# Design review: a minibinder for a Sphingomonas RelE/StbE toxin

The starting design is a 93-residue minibinder that lays two helices across a mostly helical face of its target, an addiction module toxin of the RelE/StbE family from Sphingomonas.

Target sequence: MTLPLVWTDDATRNLLEIADYIAPRNFAAAQRLIAAIRHAAETLPDHPYLYRPGRVAGTREAVIHPNYILVYQVTTTIEILAILHARQRYP

Starting design: MSEAARRQFEREERQARRIDRLFPRLFATLKKQDAKTKRRLAAAEKGPGGPEGPEARADRRMIRIIPEAFVFFSRLKAELKARVAADRARYAQ

The predicted pose of the binder on its target:
């Protein structure tokens, strides 16, 4: 069974801010990071519990890149809640 | 509509406005990098490595990837706009 995948407004903003910062400075690195984030997110509908429980109860966290974490939640949907720099305060 | 629903809609609109300011910057960067990479490919093909050298291969790879990023971000923008439009229609009733 494949759950719907939804990007929250917060996660979309996080991704855009990250891309806007990195892409002018190192476009190849930005593309690799974006592709990795997309791949991890798009894998989740088929494998909702692939990654381990997150620091916030009810969430899960995927370490996409040494410095970036994808936070998501599984309900009747897969919701991408945030894309964080690893040292960023969360929540 | 409940007070909680109205507050949620207002937060979504504020977030959508912030996001809308970021999309043009990203798309402009993608267009600039696409053009730059195509120029770099042309130069690499005439250079020491030739059309099949490592520089030319890397540039072709990037040229294939950039449209995928554009499509992905365009989809996210469209989904955001659709959510805001649907919520706005509810508040107009």
């Amino acid at each position: 069974m494949t759950l719907p995948l939804v990007w929250t407004d917060d996660a979309t903003r996080n991704l855009l801010e990250i891309a806007d910062y990195i892409a002018p400075r190192n476009f190849a690195a930005a593309q690799r990071l974006i592709a990795a984030i997309r791949h991890a997110a798009e894998t989740l509908p088929d494998h909702p519990y692939l990654y381990r429980p997150g620091r916030v109860a009810g969430t899960r966290e995927a370490v996409i890149h040494p410095n970036y974490i994808l936070v998501y939640q599984v309900t009747t949907t897969i919701e991408i809640l945030a894309i964080l720099h690893a040292r960023q305060r969360y929540p | 509509m409940s007070e909680a629903a109205r507050r949620q809609f207002e937060r979504e609109e504020r977030q959508a406005r912030r996001i809308d300011r970021l999309f043009p910057r990203l798309f402009a960067t993608l267009k600039k990098q696409d053009a730059k990479t195509k120029r770099r490919l042309a130069a690499a093909e005439k250079g020491p490595g030739g059309p099949e050298g490592p520089e030319a291969r890397a540039d072709r790879r990037m040229i294939r990837i950039i449209p995928e990023a554009f499509v992905f971000f365009s989809r996210l923008k469209a989904e955001l706009k659709a959510r805001v439009a649907a919520d706005r229609a509810r508040y107009a009733q």

Binder helix 1 follows the target from D9 to F27. Helix 2 runs back from target F27, past I34 and L15, to the strand residue W7. All structures and binding outcomes here are computed rather than measured.

Each candidate makes one substitution in the baseline, the best design so far, and only a predicted improvement is carried forward.

## 1. I66K

Binder I66, on helix 2, rests against target F27. After I66K, the predicted affinity is far lower. The complex can no longer be modelled reliably, plausibly because a charged lysine is a poor partner for this hydrophobic patch.

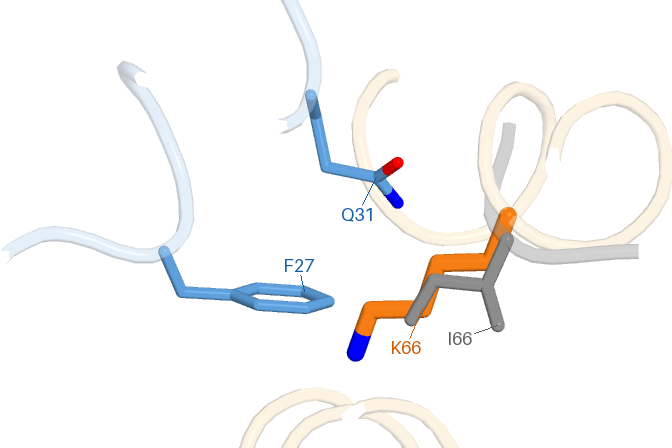
I66K beside target F27 and Q31, with the old side chain gray, the new one orange and target residues blue. The close-ups each come from a single predicted structure, whose polar contacts are dashed; the description keeps to bonds found in a majority of the models.

## 2. F23L

Binder F23, on helix 1, contacts target L16. In the event of F23L, affinity will probably stay put. Leucine only grazes L16, while binder R11 gains a salt bridge to target D10 and nearby packing shifts. These adjustments may offset the smaller side chain. The baseline keeps F23.

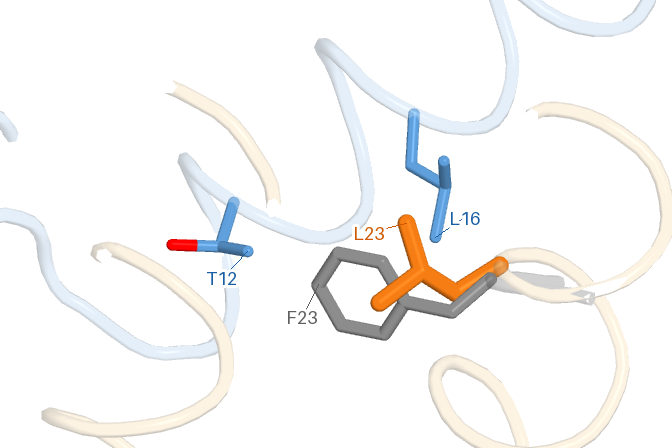
F23L with target T12 and L16.

## 3. E12V

Binder E12, on helix 1, has no lasting contact with the target. Relative to the baseline, E12V makes the modelled interaction neither stronger nor weaker. Valine finds no partner either, which suggests a position outside the working interface, and it is not adopted.

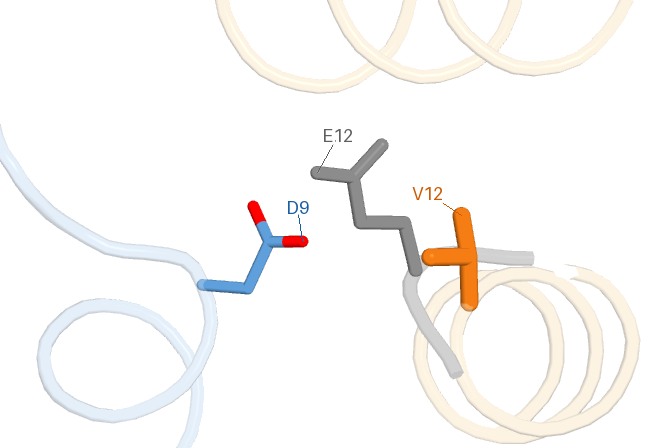
E12V with target D9.

## 4. R25E

Binder R25, on helix 1, forms a salt bridge with target D20. Engineered into the baseline, R25E is predicted to loosen binding greatly. Glutamate puts a negative charge close to D20, so the likely cause is an attraction turned into a repulsion.

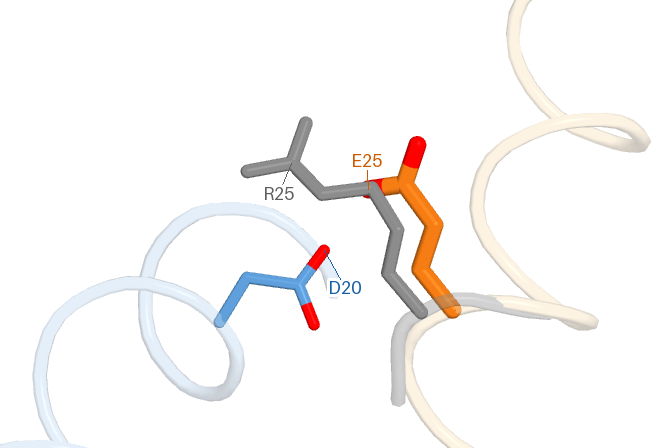
R25E with target D20.

## 5. L22P

Binder L22 lies within helix 1, against target L16. With L22P, the binder appears in prediction to bind far less tightly. Proline touches target L16 and D20, but the salt bridge from binder R18 to target E17 disappears. Proline cannot donate a backbone hydrogen bond and probably distorts the helix.

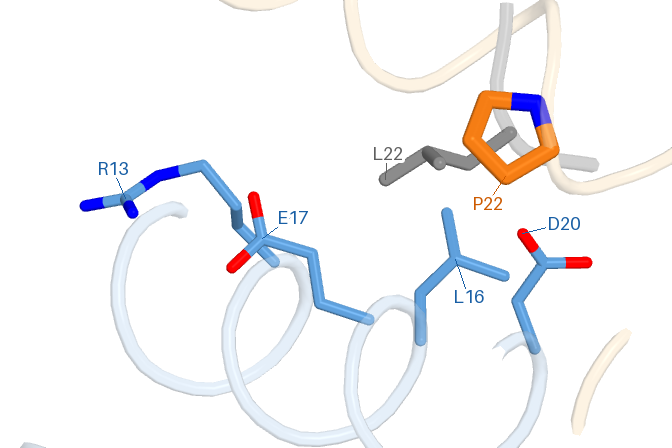
L22P with target R13, L16, E17 and D20.

## 6. R83Y

Binder R83, on helix 2, hydrogen-bonds to the backbone of target W7 and forms a salt bridge with target D9. Introduce R83Y and what you get is a steep decline in predicted binding. No dependable placement of the binder emerges. Tyrosine lacks arginine's charge and multiple hydrogen-bond donors, so it presumably cannot serve both partners.

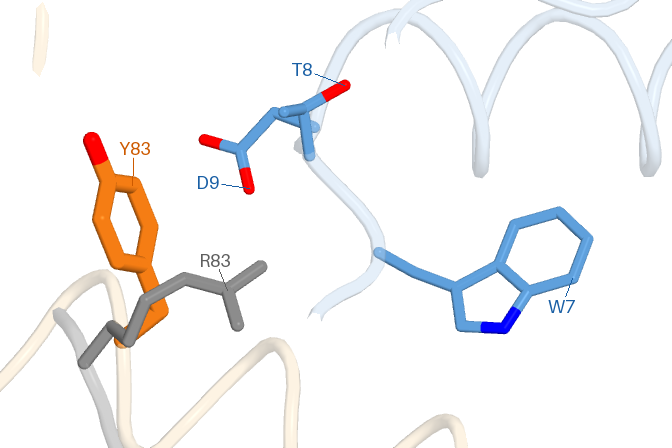
R83Y laid onto the baseline's pose, with target W7, T8 and D9.

## 7. L76Q

Binder L76, on helix 2, sits against target W7 and T12. After L76Q, the computed affinity is much lower. Glutamine keeps W7 but loses T12, and binder R18 loses its bridge to target E17, although some packing appears elsewhere. A polar amide is probably costly to bury beside the tryptophan.

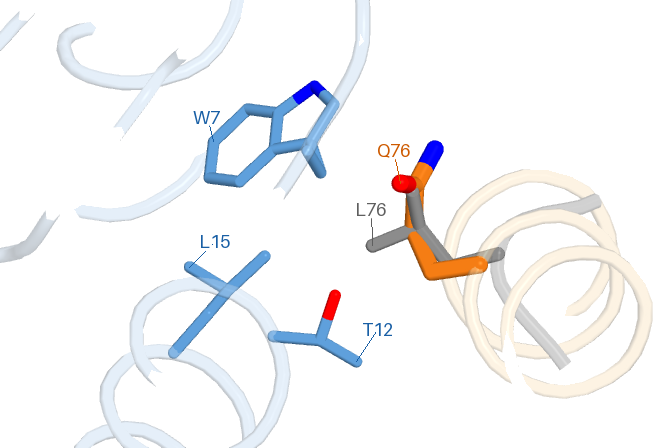
L76Q with target W7, T12 and L15.

## 8. L22S

This candidate replaces binder L22, the helix 1 neighbour of target L16, with serine. In the event of L22S, affinity is expected to decrease. Serine holds no steady contact, and binder R18 again parts from target E17. A small polar side chain likely leaves L16 less well covered.

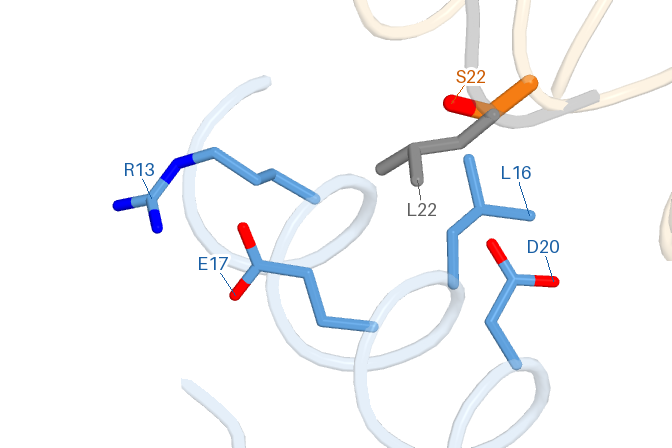
L22S with target R13, L16, E17 and D20.

## 9. F72A

Binder F72, on helix 2, nestles among target W7, L15 and R38. Relative to the baseline, F72A makes the predicted interaction far weaker. The binding geometry becomes uncertain, presumably because a methyl group cannot fill the space that the ring occupies.

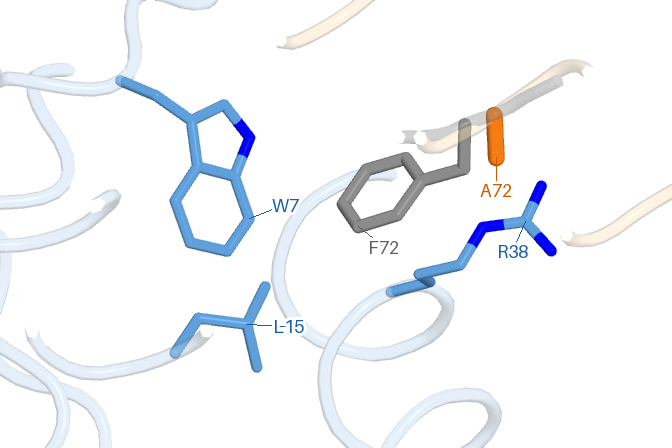
F72A superimposed on the baseline's pose, with target W7, L15 and R38.

## 10. L22W

Here tryptophan takes the place of binder L22, next to target L16. Engineered into the baseline, L22W sharply loosens predicted binding. The model gives no trustworthy arrangement from which to read contacts. The indole may be too bulky; taken with proline and serine, it suggests that the site prefers a medium-sized, helix-friendly hydrophobic residue.

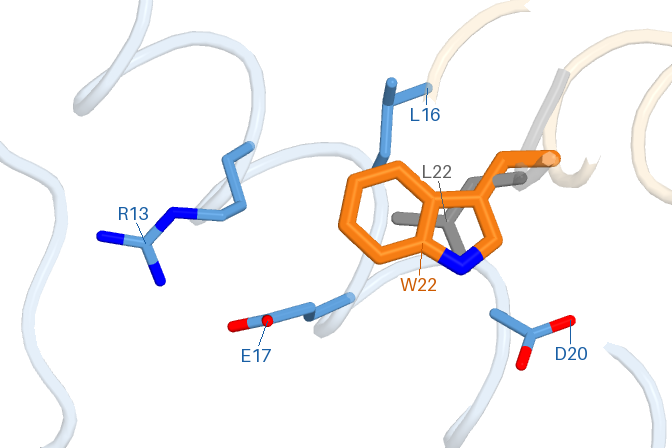
L22W with target R13, L16, E17 and D20.

## 11. R25Y

Binder R25, the salt-bridge partner of target D20, becomes tyrosine. With R25Y, the binder is predicted to hold the target far less tightly. Its position on the target is left unresolved. Both a neutral and an acidic replacement fare badly, which points to the positive charge as the important feature.

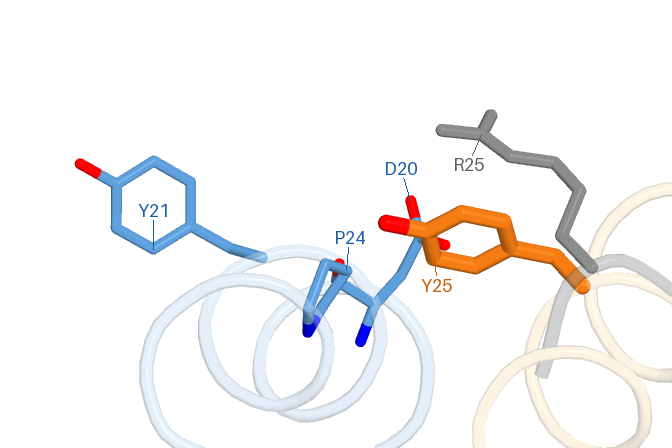
R25Y laid onto the baseline's pose, with target D20, Y21 and P24.

## 12. M62N

Binder M62, on helix 2, spans target F27, A28 and Q31. Introduce M62N and the result is a decline in computed binding. Asparagine merely brushes Q31 and seems too short and polar to cover the patch. The starting design remains the baseline.

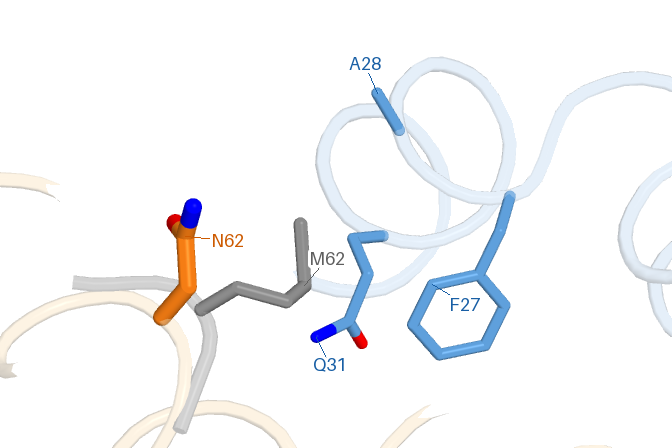
M62N with target F27, A28 and Q31.

## 13. L26V

Binder L26, on helix 1, touches target L16. After L26V, the predicted affinity is higher. Valine meets target L16, A19 and D20, and binder L22 and R25 also settle against D20. Farther off, binder F72 gains target I34 while binder L76 loses target T12. The shorter side chain may let the helices sit closer together. L26V joins the baseline.

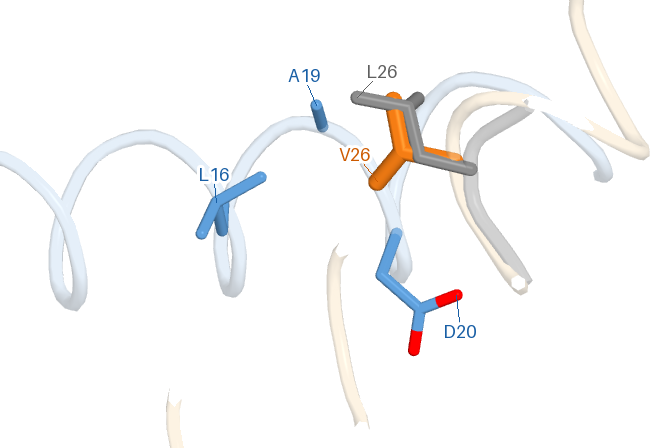
L26V with target L16, A19 and D20.

## 14. Q15D

In the new baseline, binder Q15 on helix 1 lies against target D9 and R13 and hydrogen-bonds to target D10 and R13. In the event of Q15D, affinity is expected to stay about level. Aspartate keeps none of these contacts, but binder R18 also stops crowding the like-charged target R13. The effects may cancel, or these edge contacts may be worth little. Q15 stays.

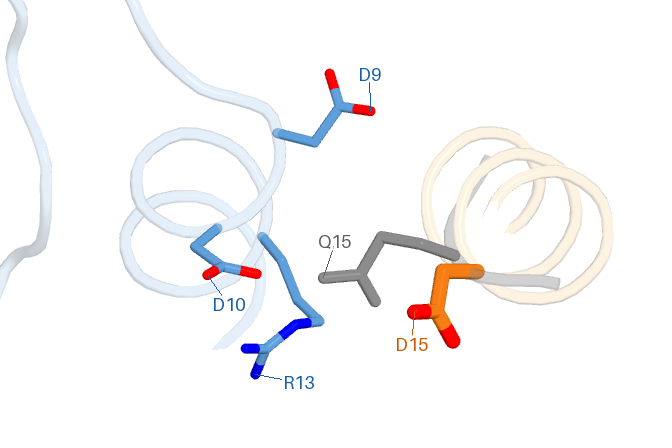
Q15D with target D9, D10 and R13.

## 15. F72Y

Binder F72 now contacts target W7, L15, I34 and R38. Relative to the baseline, F72Y makes the modelled interaction weaker. Tyrosine hydrogen-bonds to target W7 and E42 but gives up L15 and I34. As with alanine, lost hydrophobic packing is the likely cost, and the new bonds apparently do not repay it.

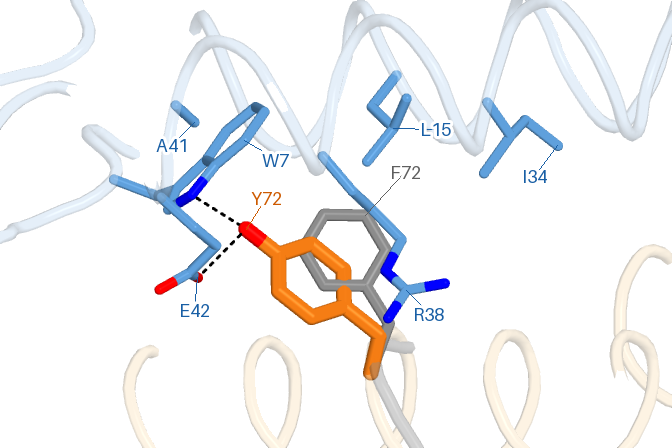
F72Y with target W7, L15, I34, R38, A41 and E42.

## 16. L80H

Binder L80, on helix 2, makes only glancing contact with target D9. Engineered into the baseline, L80H is predicted to tighten binding. Histidine hydrogen-bonds to D9, binder E79 bonds to the backbone of target W7, and binder R83 closes onto target T8 and D9, though binder I65 leaves target Q31. A polar donor probably suits this acidic spot better than leucine does. L80H is carried forward.

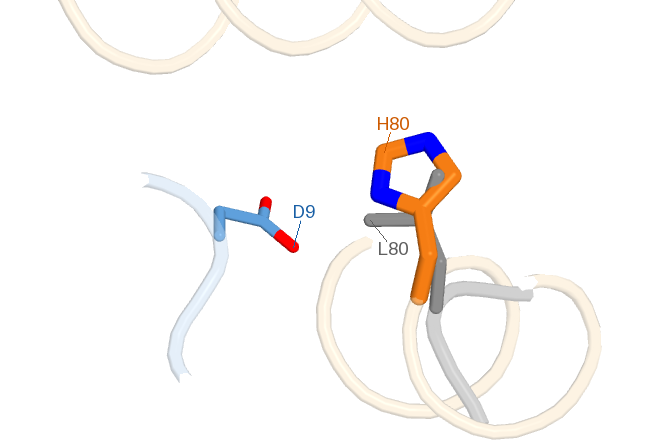
L80H with target D9.

## 17. F70G

Binder F70, on helix 2, has no consistent partner on the target. With F70G, the modelled binder appears to bind about as tightly. Glycine makes no contact either, which may explain the tolerance, although binder E79 loses its bond to target W7. The baseline retains F70.

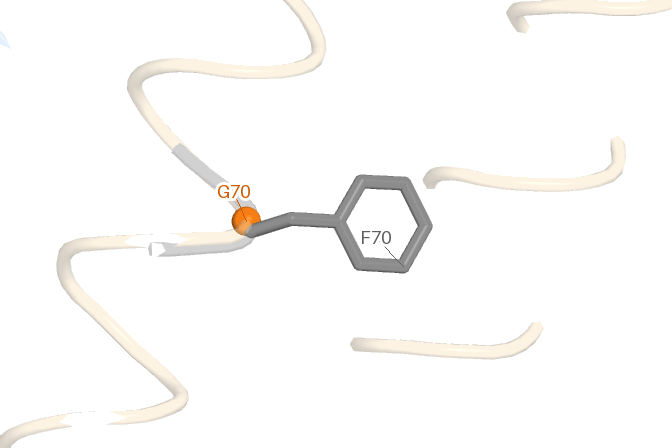
F70G, with no target residue close enough to draw.

## 18. A92Q

Binder A92, at the end of helix 2, sits clear of the target. Introduce A92Q and what you get is no real shift in predicted binding. Glutamine also stays clear, and is probably too remote to matter, though binder I65 regains target Q31. The substitution is not kept.

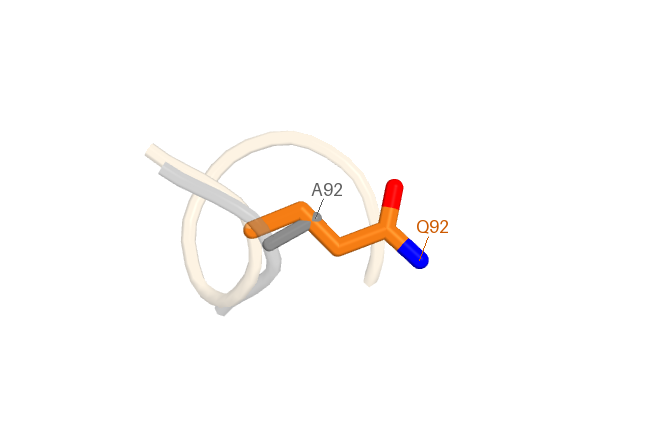
A92Q, with no target residue near enough to show.

## The best design and what the target wants

The best design carries L26V and L80H. It is predicted to bind far better than the starting design, and its interface is modelled with confidence.

Final design: MSEAARRQFEREERQARRIDRLFPRVFATLKKQDAKTKRRLAAAEKGPGGPEGPEARADRRMIRIIPEAFVFFSRLKAEHKARVAADRARYAQ

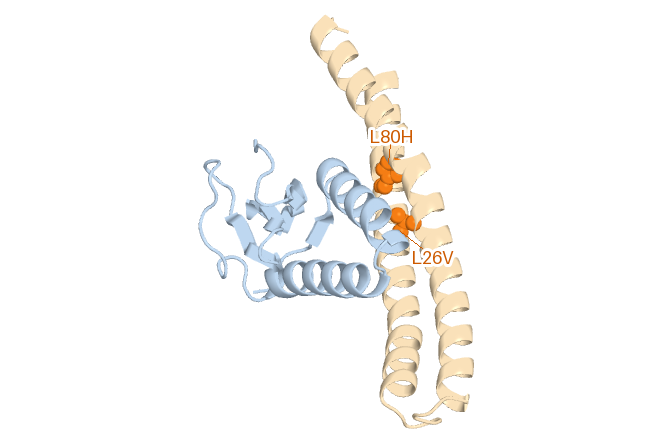
The final complex, with the target pale blue, the binder pale orange and the side chains from L26V and L80H as orange spheres.

The predictions favor a hydrophobic core flanked by matched polar contacts. On binder helix 2, phenylalanine at 72 and leucine at 76 cover the region around target W7, while methionine at 62 and isoleucine at 66 cover target F27. On helix 1, target L16 and its neighbours are best served by leucine at 22 and a compact valine at 26, with either phenylalanine or leucine at 23.

The target's acidic residues call for positive charges or hydrogen-bond donors: binder R25 for target D20, and binder H80 and R83 for target D9, with R83 also reaching the backbone of target W7. Binder positions 12, 15, 70 and 92 each tolerate the one substitution tried.

The predictions argue against putting polar or charged groups into the hydrophobic contacts, even a hydroxyl on binder F72. They also disfavor removing that ring, replacing binder R25 or R83, and placing proline, a small polar residue or a bulky aromatic at binder position 22.